How does an antibody grip a surface where oily side chains lie among charged ones? Covering the oily groups is usually favorable, but a charge stripped of water needs a new partner. That is the problem posed by our target, a type II toxin-antitoxin system PemK/MazF family toxin from Bacillaceae.

Here is the toxin: MEKESQISNNDSQNEKELPFLPIGTIVNARLEFKHIETGESIQSRPRPVLVLRDYGDGAVKIATITSRIEKKHVQEYGHLLEKSEEYGLKKKSAVLCTRFNIGVLAKENLSEPYAHVPFTEMKKILEKAEALNKKEHGLQIRLVSELER

And here is the antibody Fv we start from: VH: EVQLQESGPSLVKPSQTLSLTCSVTGDSVSSDDWSWIRKFPGNKLEYMGYIILNDFTSYHPSLKSRISITRDTSKNQYYLQLNSVTTEDTATYYCASDDGEVWGAGTTVTVSS VL: DIVLTQSPATLSVTPGDSVSLSCRASQSVSWVLHWYQQKSHESPRLLIKYLEMLVSGIPSRFSGSGSGTDFTLSINSVETEDFGMYFCQQDGIGPETFGGGTKLEIK

The predicted pose of the binder on its target:
């Protein structure tokens, strides 16, 4: 596989560019949630997220990853990462595939990548997300009491 | 079943702003990601940009200085605004779900003096 | 921008033939490549997403394959309703881009 070369002279704006993050990349990020009773933003501890798309303009679409695999909604709406340890995850974890658990983050706020989920597993994740999206027609709202991750 | 319908002017003068509306039925505009695509004479397709969850937008770099995509959940619509148009913006404009599974019928916009 | 080069520009076939349409990317888009069909006076119709995932309602005679930079749409036993334009699209690297298209025509 040949390395792509970049011609920096034609990019006269030479600002420091963040690396491209392929779909399937795992990074850490702080997530923000809105408290439904007060409207205040609640910021998570840094936690693993799965890159679904690098938009190329400094924004990245992600899905959340949780180790709370005993929770009923994680068992129903998550894709269990059987190889979690190979992906640098300290605990057995799942990708949450519902729209509520998919968001967009600024790429500059992400950690360096540390793992990559291969296509064969990504296909299963995307298939589950599509199936759940059709079931979620009419929108589901997570309650504040279920924010523990 | 989700349906999309474009509306707006069919003729716009150079230097003016092109404004198009996409009306969404059968789904909430807030529950999915939505895009604008255009097809030039000669069958060339261009992905113009989209609006996704949390109203984050992403635009083709060549359009970034003059494009805006917004949505209004109360009307169940999303919008394209393209400033400072030229004859090179003559195209058929489509609204679509960002996953590409649902498309409007398209609306042809001619930019001429 | 990622350039997608489709070949051939036009492919003339008889119904019942099996065909392959090529899409080549200027750099790797991994497996994030999609295929659309567009008939005259219609909107594009998504056939295949993410390399090989057949969209619900699309006939199984359509299939996708390839990787990285070289992708193929295959139609096993072309039917009369299959004639029209075919476009590949990538969204693995922004901005999203379309190929120039292949026209599939009778004869």
């Amino acid at each position: 596989m040949e390395k792509e070369s970049q011609i920096s002279n034609n990019d006269s704006q030479n600002e420091k560019e963040l690396p491209f993050l392929p779909i399937g990349t795992i990074v850490n990020a702080r997530l923000e949630f809105k408290h439904i009773e007060t409207g205040e933003s609640i910021q998570s501890r840094p936690r693993p997220v799965l890159v679904l798309r690098d938009y190329g303009d400094g924004a990245v679409k992600i899905a959340t990853i949780t180790s709370r695999i005993e929770k009923k909604h994680v068992q129903e709406y998550g894709h269990l990462l059987e190889k979690s340890e190979e992906y640098g995850l300290k605990k057995k974890s799942a990708v949450l595939c519902t729209r509520f658990n998919i968001g967009v983050l600024a790429k500059e706020n992400l950690s360096e990548p540390y793992a990559h989920v291969p296509f064969t597993e990504m296909k299963k994740i995307l298939e589950k997300a599509e199936a759940l999206n059709k079931k979620e027609h009419g929108l589901q709202i997570r309650l504040v009491s279920e924010l523990e991750r | 079943e989700v349906q999309l319908q474009e509306s707006g002017p069919s003729l716009v003068k150079p230097s003016q702003t092109l404004s198009l509306t996409c009306s969404v039925t059968g789904d909430s505009v807030s529950s999915d990601d939505w895009s604008w695509i255009r097809k030039f004479p000669g069958n060339k397709l261009e992905y113009m940009g989209y609006i996704i969850l949390n109203d984050f937008t992403s635009y083709h770099p060549s359009l970034k200085s003059r494009i805006s995509i917004t949505r209004d959940t109360s009307k169940n619509q999303y919008y394209l605004q393209l400033n400072s148009v030229t004859t090179e913006d003559t195209a058929t404009y489509y609204c679509a779900s960002d996953d590409g599974e649902v498309w409007g019928a398209g609306t042809t916009v001619t930019v001429s003096s | 921008d990622i350039v997608l080069t489709q070949s051939p520009a036009t492919l003339s076939v008889t119904p019942g033939d099996s065909v392959s349409l090529s899409c080549r990317a200027s750099q790797s888009v991994s497996w994030v490549l999609h295929w659309y069909q567009q008939k005259s006076h219609e909107s594009p119709r998504l056939l295949i997403k993410y390399l090989e995932m057949l969209v619900s309602g699309i006939p199984s005679r359509f299939s996708g394959s390839g990787s990285g930079t070289d992708f193929t749409l295959s139609i096993n036993s072309v039917e009369t309703e299959d004639f029209g334009m075919y476009f590949c699209q990538q969204d693995g690297i922004g901005p999203e881009t379309f190929g120039g298209g292949t026209k599939l025509e009778i004869k």

Every structure and outcome I describe is computed rather than measured, so real binding may differ. Numbering runs sequentially along each chain. Antibody residues carry the label VH or VL, and unlabelled residues belong to the toxin.

## Candidate 1: VL position 92

We begin with VL G92K, in CDR-L3, which is predicted to diminish binding sharply. The glycine only grazes the toxin's Phe20, and with lysine the complex cannot be placed reliably. A charge may be unwelcome beside that ring, but we have no contacts to check. The starting design remains the running best.

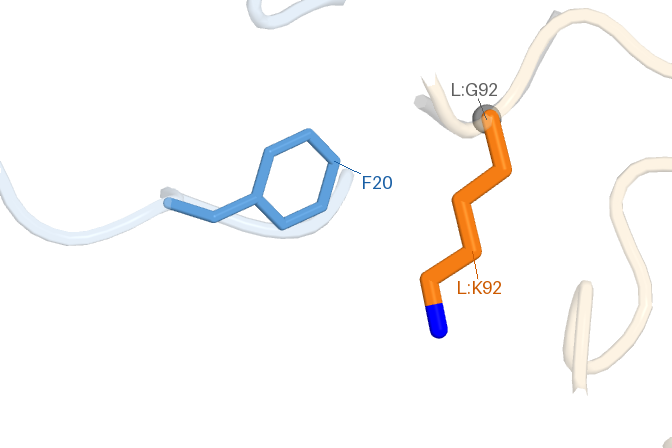
VL G92K beside Phe20, with the old residue gray, the new one orange and the toxin's residues blue. Each close-up shows one of several predicted models, with close polar atoms joined by dashes; the text goes by what most predictions agree on, which may be fewer bonds.

## Candidate 2: VL position 92 again

At the same spot, VL G92F comes out far ahead in the prediction. Phenylalanine rests against both Phe20 and Pro22, plausibly covering a nonpolar patch that glycine leaves open. Elsewhere, VH Asp27 gains a salt bridge to Arg99. This becomes the running best.

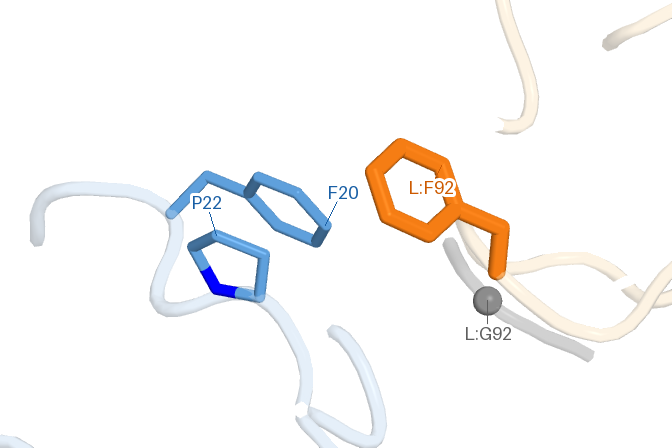
VL G92F with the toxin's Phe20 and Pro22.

## Candidate 3: VL position 31

VL W31Y, in CDR-L1, leaves predicted binding about the same. Tryptophan lies against Ile23, Phe119, Met122 and Leu126, while the smaller tyrosine reaches only the first two. Meanwhile VH Leu53 settles onto Gly103 and Val104, perhaps compensating. The running best keeps its tryptophan.

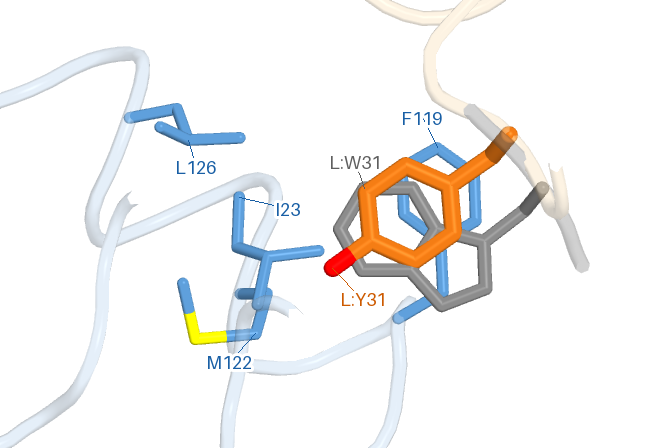
VL W31Y among the toxin's Ile23, Phe119, Met122 and Leu126.

## Candidate 4: VL position 50

With VL Y50S, in CDR-L2, the antibody is predicted to bind far worse. The tyrosine leans on Leu126 in a toxin helix, and the serine version yields no trustworthy arrangement. My inference is that serine is too small and polar to cover that leucine. Tyrosine stays.

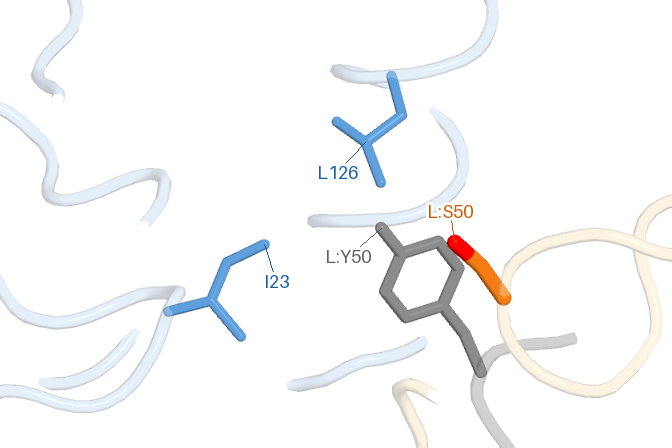
VL Y50S near the toxin's Ile23 and Leu126.

## Candidate 5: Leucine at VL position 92

VL F92L comes out behind in the prediction. Leucine still meets Phe20 and Pro22, so the contact partners alone don't explain the drop. A broad, flat ring may fit them better than a branched chain does. We keep phenylalanine.

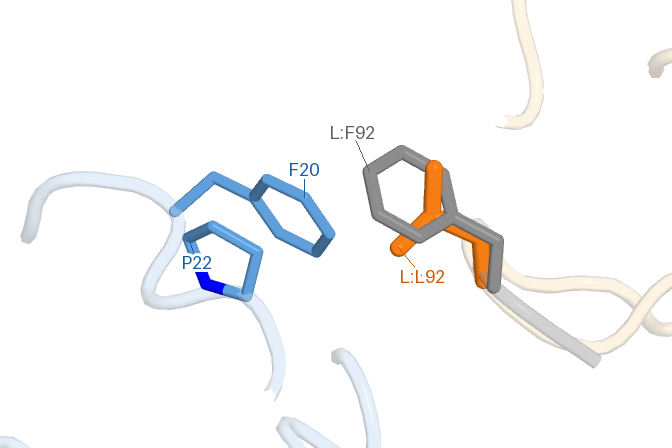
VL F92L with the toxin's Phe20 and Pro22.

## Candidate 6: VH position 50

VH Y50W, in CDR-H2, comes out about level in the prediction. Tyrosine touches Tyr55, and the larger tryptophan reaches Arg53 as well. However, VH Ser31 loses its backbone hydrogen bond to Arg99, so gain and loss may cancel. The change is set aside.

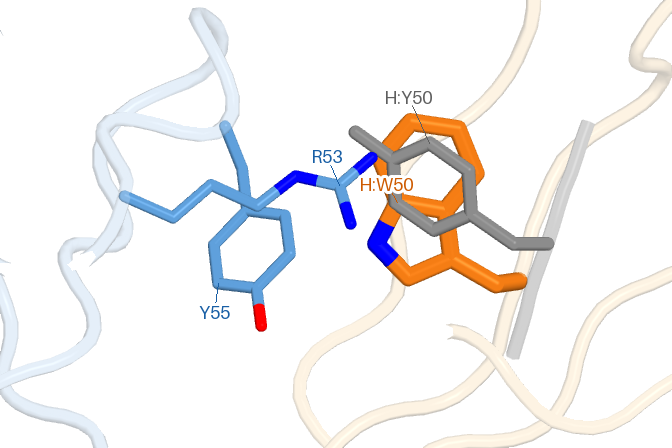
VH Y50W beside the toxin's Arg53 and Tyr55.

## Candidate 7: CDR-H1, CDR-H2 and CDR-L2

VH S31Y/D32Y/I52R, together with VL Y50I, is predicted to diminish binding. VH Tyr31 lies against Arg99 in place of a backbone hydrogen bond, and VH Tyr32 hydrogen-bonds to that arginine where aspartate had no steady partner. VH Arg52 keeps Tyr55 but trades Val104 for a salt bridge to Asp57. VL Ile50 still touches Leu126, though VL Trp31 loses it.

The new polar links may not repay the lost nonpolar contact, but we cannot blame any one change. None is kept.

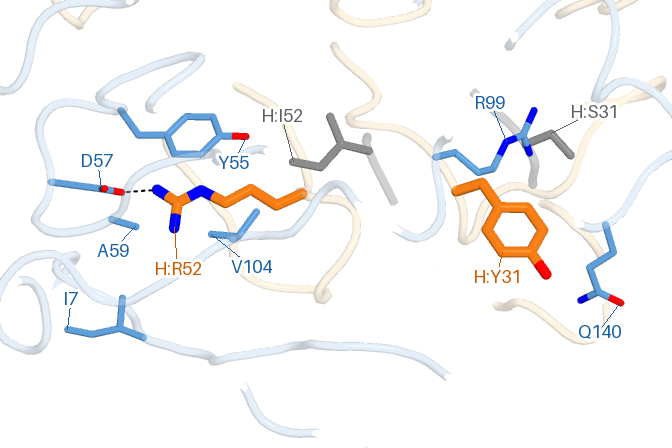
VH I52R and S31Y, with toxin residues including Tyr55, Asp57, Arg99 and Val104.

## Candidate 8: CDR-H2 and CDR-L1

VH I52L/L53T/N54G, together with VL W31Y, is predicted to boost binding. VH Leu52 holds Tyr55 and Val104 as isoleucine did, VH Thr53 still only brushes Gly103 and Val104, and VH Gly54 gives up a faint touch on Val104. VL Tyr31 again keeps just Ile23 and Phe119.

The gains appear elsewhere: VH Phe56 extends onto Leu105 and Ala106, and VH Asp98 hydrogen-bonds to Tyr55. Since VL W31Y was neutral alone, I suspect the reshaped CDR-H2 sits better on the toxin's strand. All four changes enter the running best.

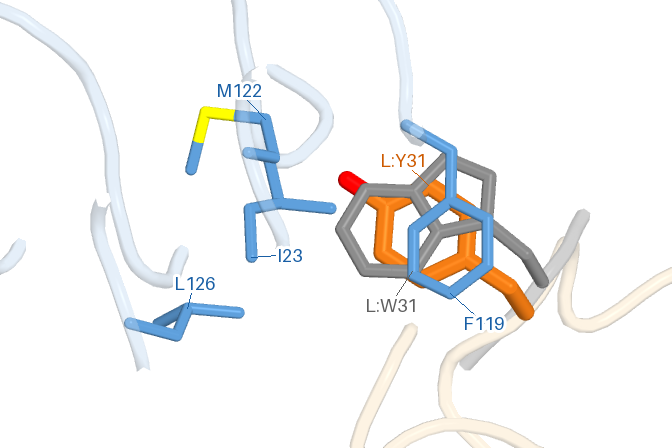
VL W31Y with the toxin's Ile23, Phe119, Met122 and Leu126.

## Candidate 9: VH position 53

VH T53S makes little difference to predicted binding. Serine replaces threonine's glancing contacts with a hydrogen bond to the backbone of Val104. Such a bond may be worth little more than the bonds to water it displaces. Threonine stays.

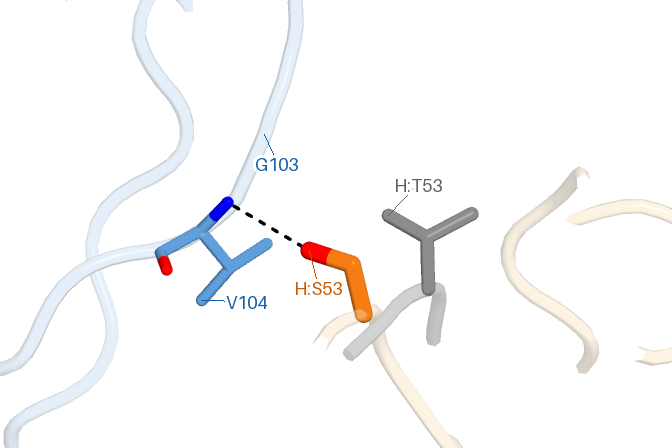
VH T53S beside the toxin's Gly103 and Val104.

## Candidate 10: VH position 31

In CDR-H1, VH S31N is predicted to bind about as well as the running best. The backbone hydrogen bond to Arg99 disappears, and asparagine merely skims Arg99 and Gln140, suggesting that the bond is dispensable. We continue with serine.

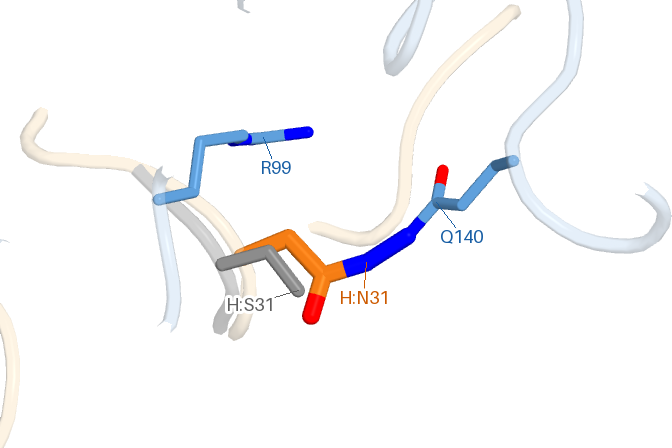
VH S31N near the toxin's Arg99 and Gln140.

## Candidate 11: CDR-H1 and CDR-L3

VH S30A/D33N with VL E96P comes out ahead in the prediction. VH position 30 has no steady contact before or after. VH Asn33 exchanges a salt bridge with Lys61 for a hydrogen bond to Tyr55, and VL Pro96 gives up the salt bridge to Arg53, now scarcely reaching it. Elsewhere, VH Ser58 bonds to the backbone of Tyr55 and rests against Asp57, while VH Lys64 pairs with Asp57.

Why might losing salt bridges be affordable? Arg53 has other acidic partners, so removing acids may ease crowding of negative charge, though these changes aren't tested separately. All three join the running best.

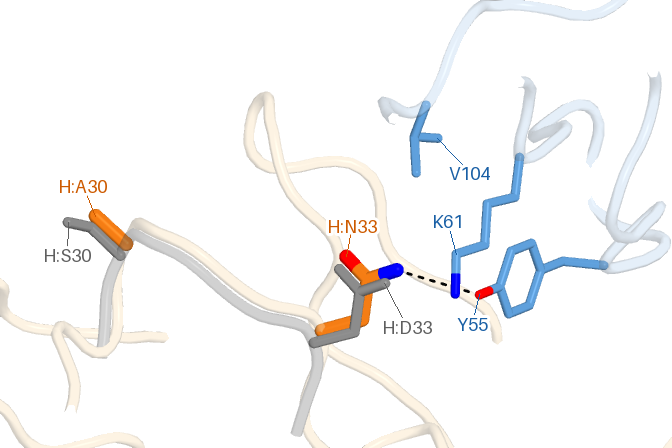
VH D33N and S30A with the toxin's Tyr55, Lys61 and Val104.

## Candidate 12: VL position 96

VL P96L is predicted to bind worse. Leucine loses even proline's light touch on Arg53. VL Asp91 no longer nestles against that arginine, VH Ser31 slips off Arg99, and VL Ser56 loses a hydrogen bond to Lys134. Proline's rigidity may help set the shape of CDR-L3, and we keep it.

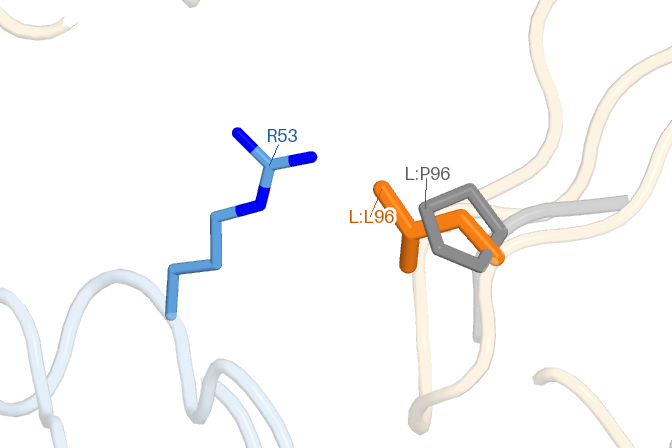
VL P96L near the toxin's Arg53.

## Candidate 13: CDR-H1, CDR-H2 and CDR-L3

VH S31Y/N33T/Y50D with VL P96Y falls behind in the prediction. VH Tyr31 and VH Thr33 preserve the contacts with Arg99 and Tyr55, respectively. VL Tyr96 now lies against Arg53 and Tyr55, and VH Asp98 gains a backbone hydrogen bond to Arg53. But VH Asp50 loses tyrosine's hold on Arg53 and hardly reaches Tyr55, VH Phe56 leaves Ala59 and Leu105, and VH Ser58 no longer rests on Asp57.

Either the missing ring or the missing proline could matter. The running best stands.

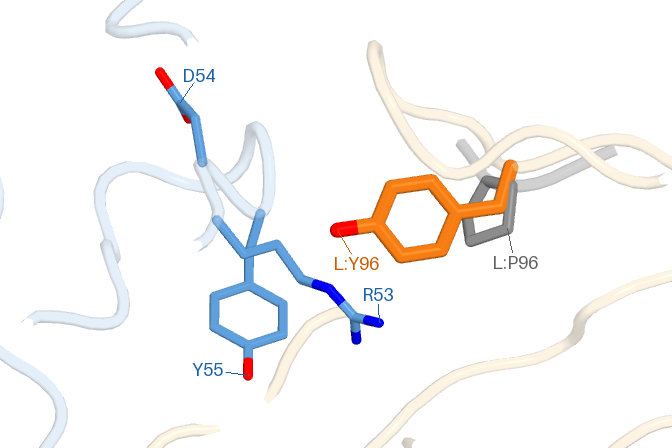
VL P96Y with the toxin's Arg53, Asp54 and Tyr55.

## Candidate 14: CDR-H1 and CDR-H2

VH D32Q/Y50M/L52M/F56W leaves predicted binding essentially unchanged. VH Gln32 swaps a salt bridge with Arg99 for simple contact and a hydrogen bond to Asn133. VH Met50 keeps Tyr55 but loses Arg53, VH Met52 adds Ala59, and VH Trp56 drops Leu105. VH Ser31 and VH Ser58 also let go of Arg99 and Tyr55, respectively. The trades appear to balance, and none is carried forward.

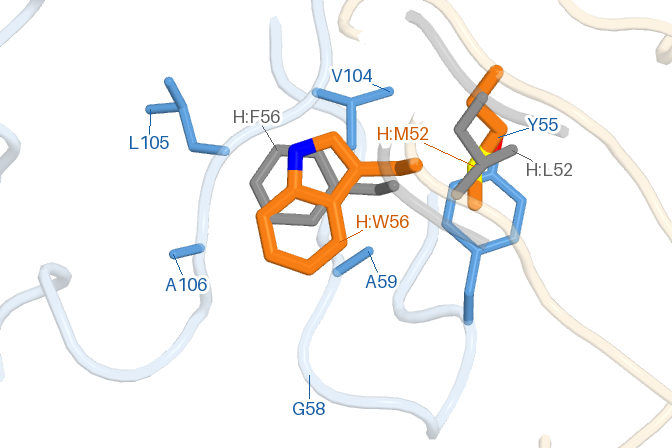
VH F56W and L52M, with toxin residues including Tyr55, Ala59, Val104, Leu105 and Ala106.

## What this toxin wants

Candidate 11 is the overall best, and is predicted to bind far better than the start.

Here is its sequence: VH: EVQLQESGPSLVKPSQTLSLTCSVTGDSVASDNWSWIRKFPGNKLEYMGYILTGDFTSYHPSLKSRISITRDTSKNQYYLQLNSVTTEDTATYYCASDDGEVWGAGTTVTVSS VL: DIVLTQSPATLSVTPGDSVSLSCRASQSVSYVLHWYQQKSHESPRLLIKYLEMLVSGIPSRFSGSGSGTDFTLSINSVETEDFGMYFCQQDFIGPPTFGGGTKLEIK

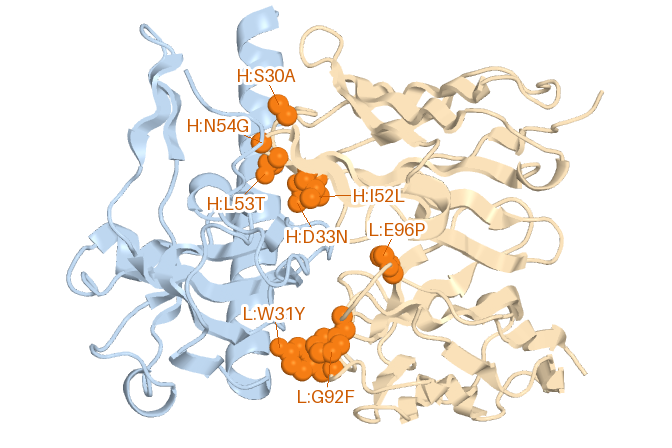
The whole complex, with the toxin pale blue, the antibody pale orange and side chains that differ from the start as orange spheres.

The predictions favor aromatic rings at two light-chain positions: VL Phe92 over Phe20 and Pro22, and VL Tyr50 against Ile23 and Leu126. VL position 31 accepts tyrosine or tryptophan. On the heavy chain, the favored design covers Tyr55 and the strand around Val104 with VH Tyr50, VH Leu52 and VH Phe56, where other bulky nonpolar residues seem tolerated.

The toxin's charges find partners too: VH Asp98 and VL Asp91 for Arg53, VH Asp27 and VH Asp32 for Arg99, and VH Lys64 for Asp57. Yet the predictions prefer neutral VH Asn33 and VL Pro96 to the original acids, at least in combination with VH Ala30.

They argue against lysine at VL position 92, serine at VL position 50 and leucine at VL position 96. More tentatively, since those changes came in groups, they discourage arginine at VH position 52 and aspartate at VH position 50.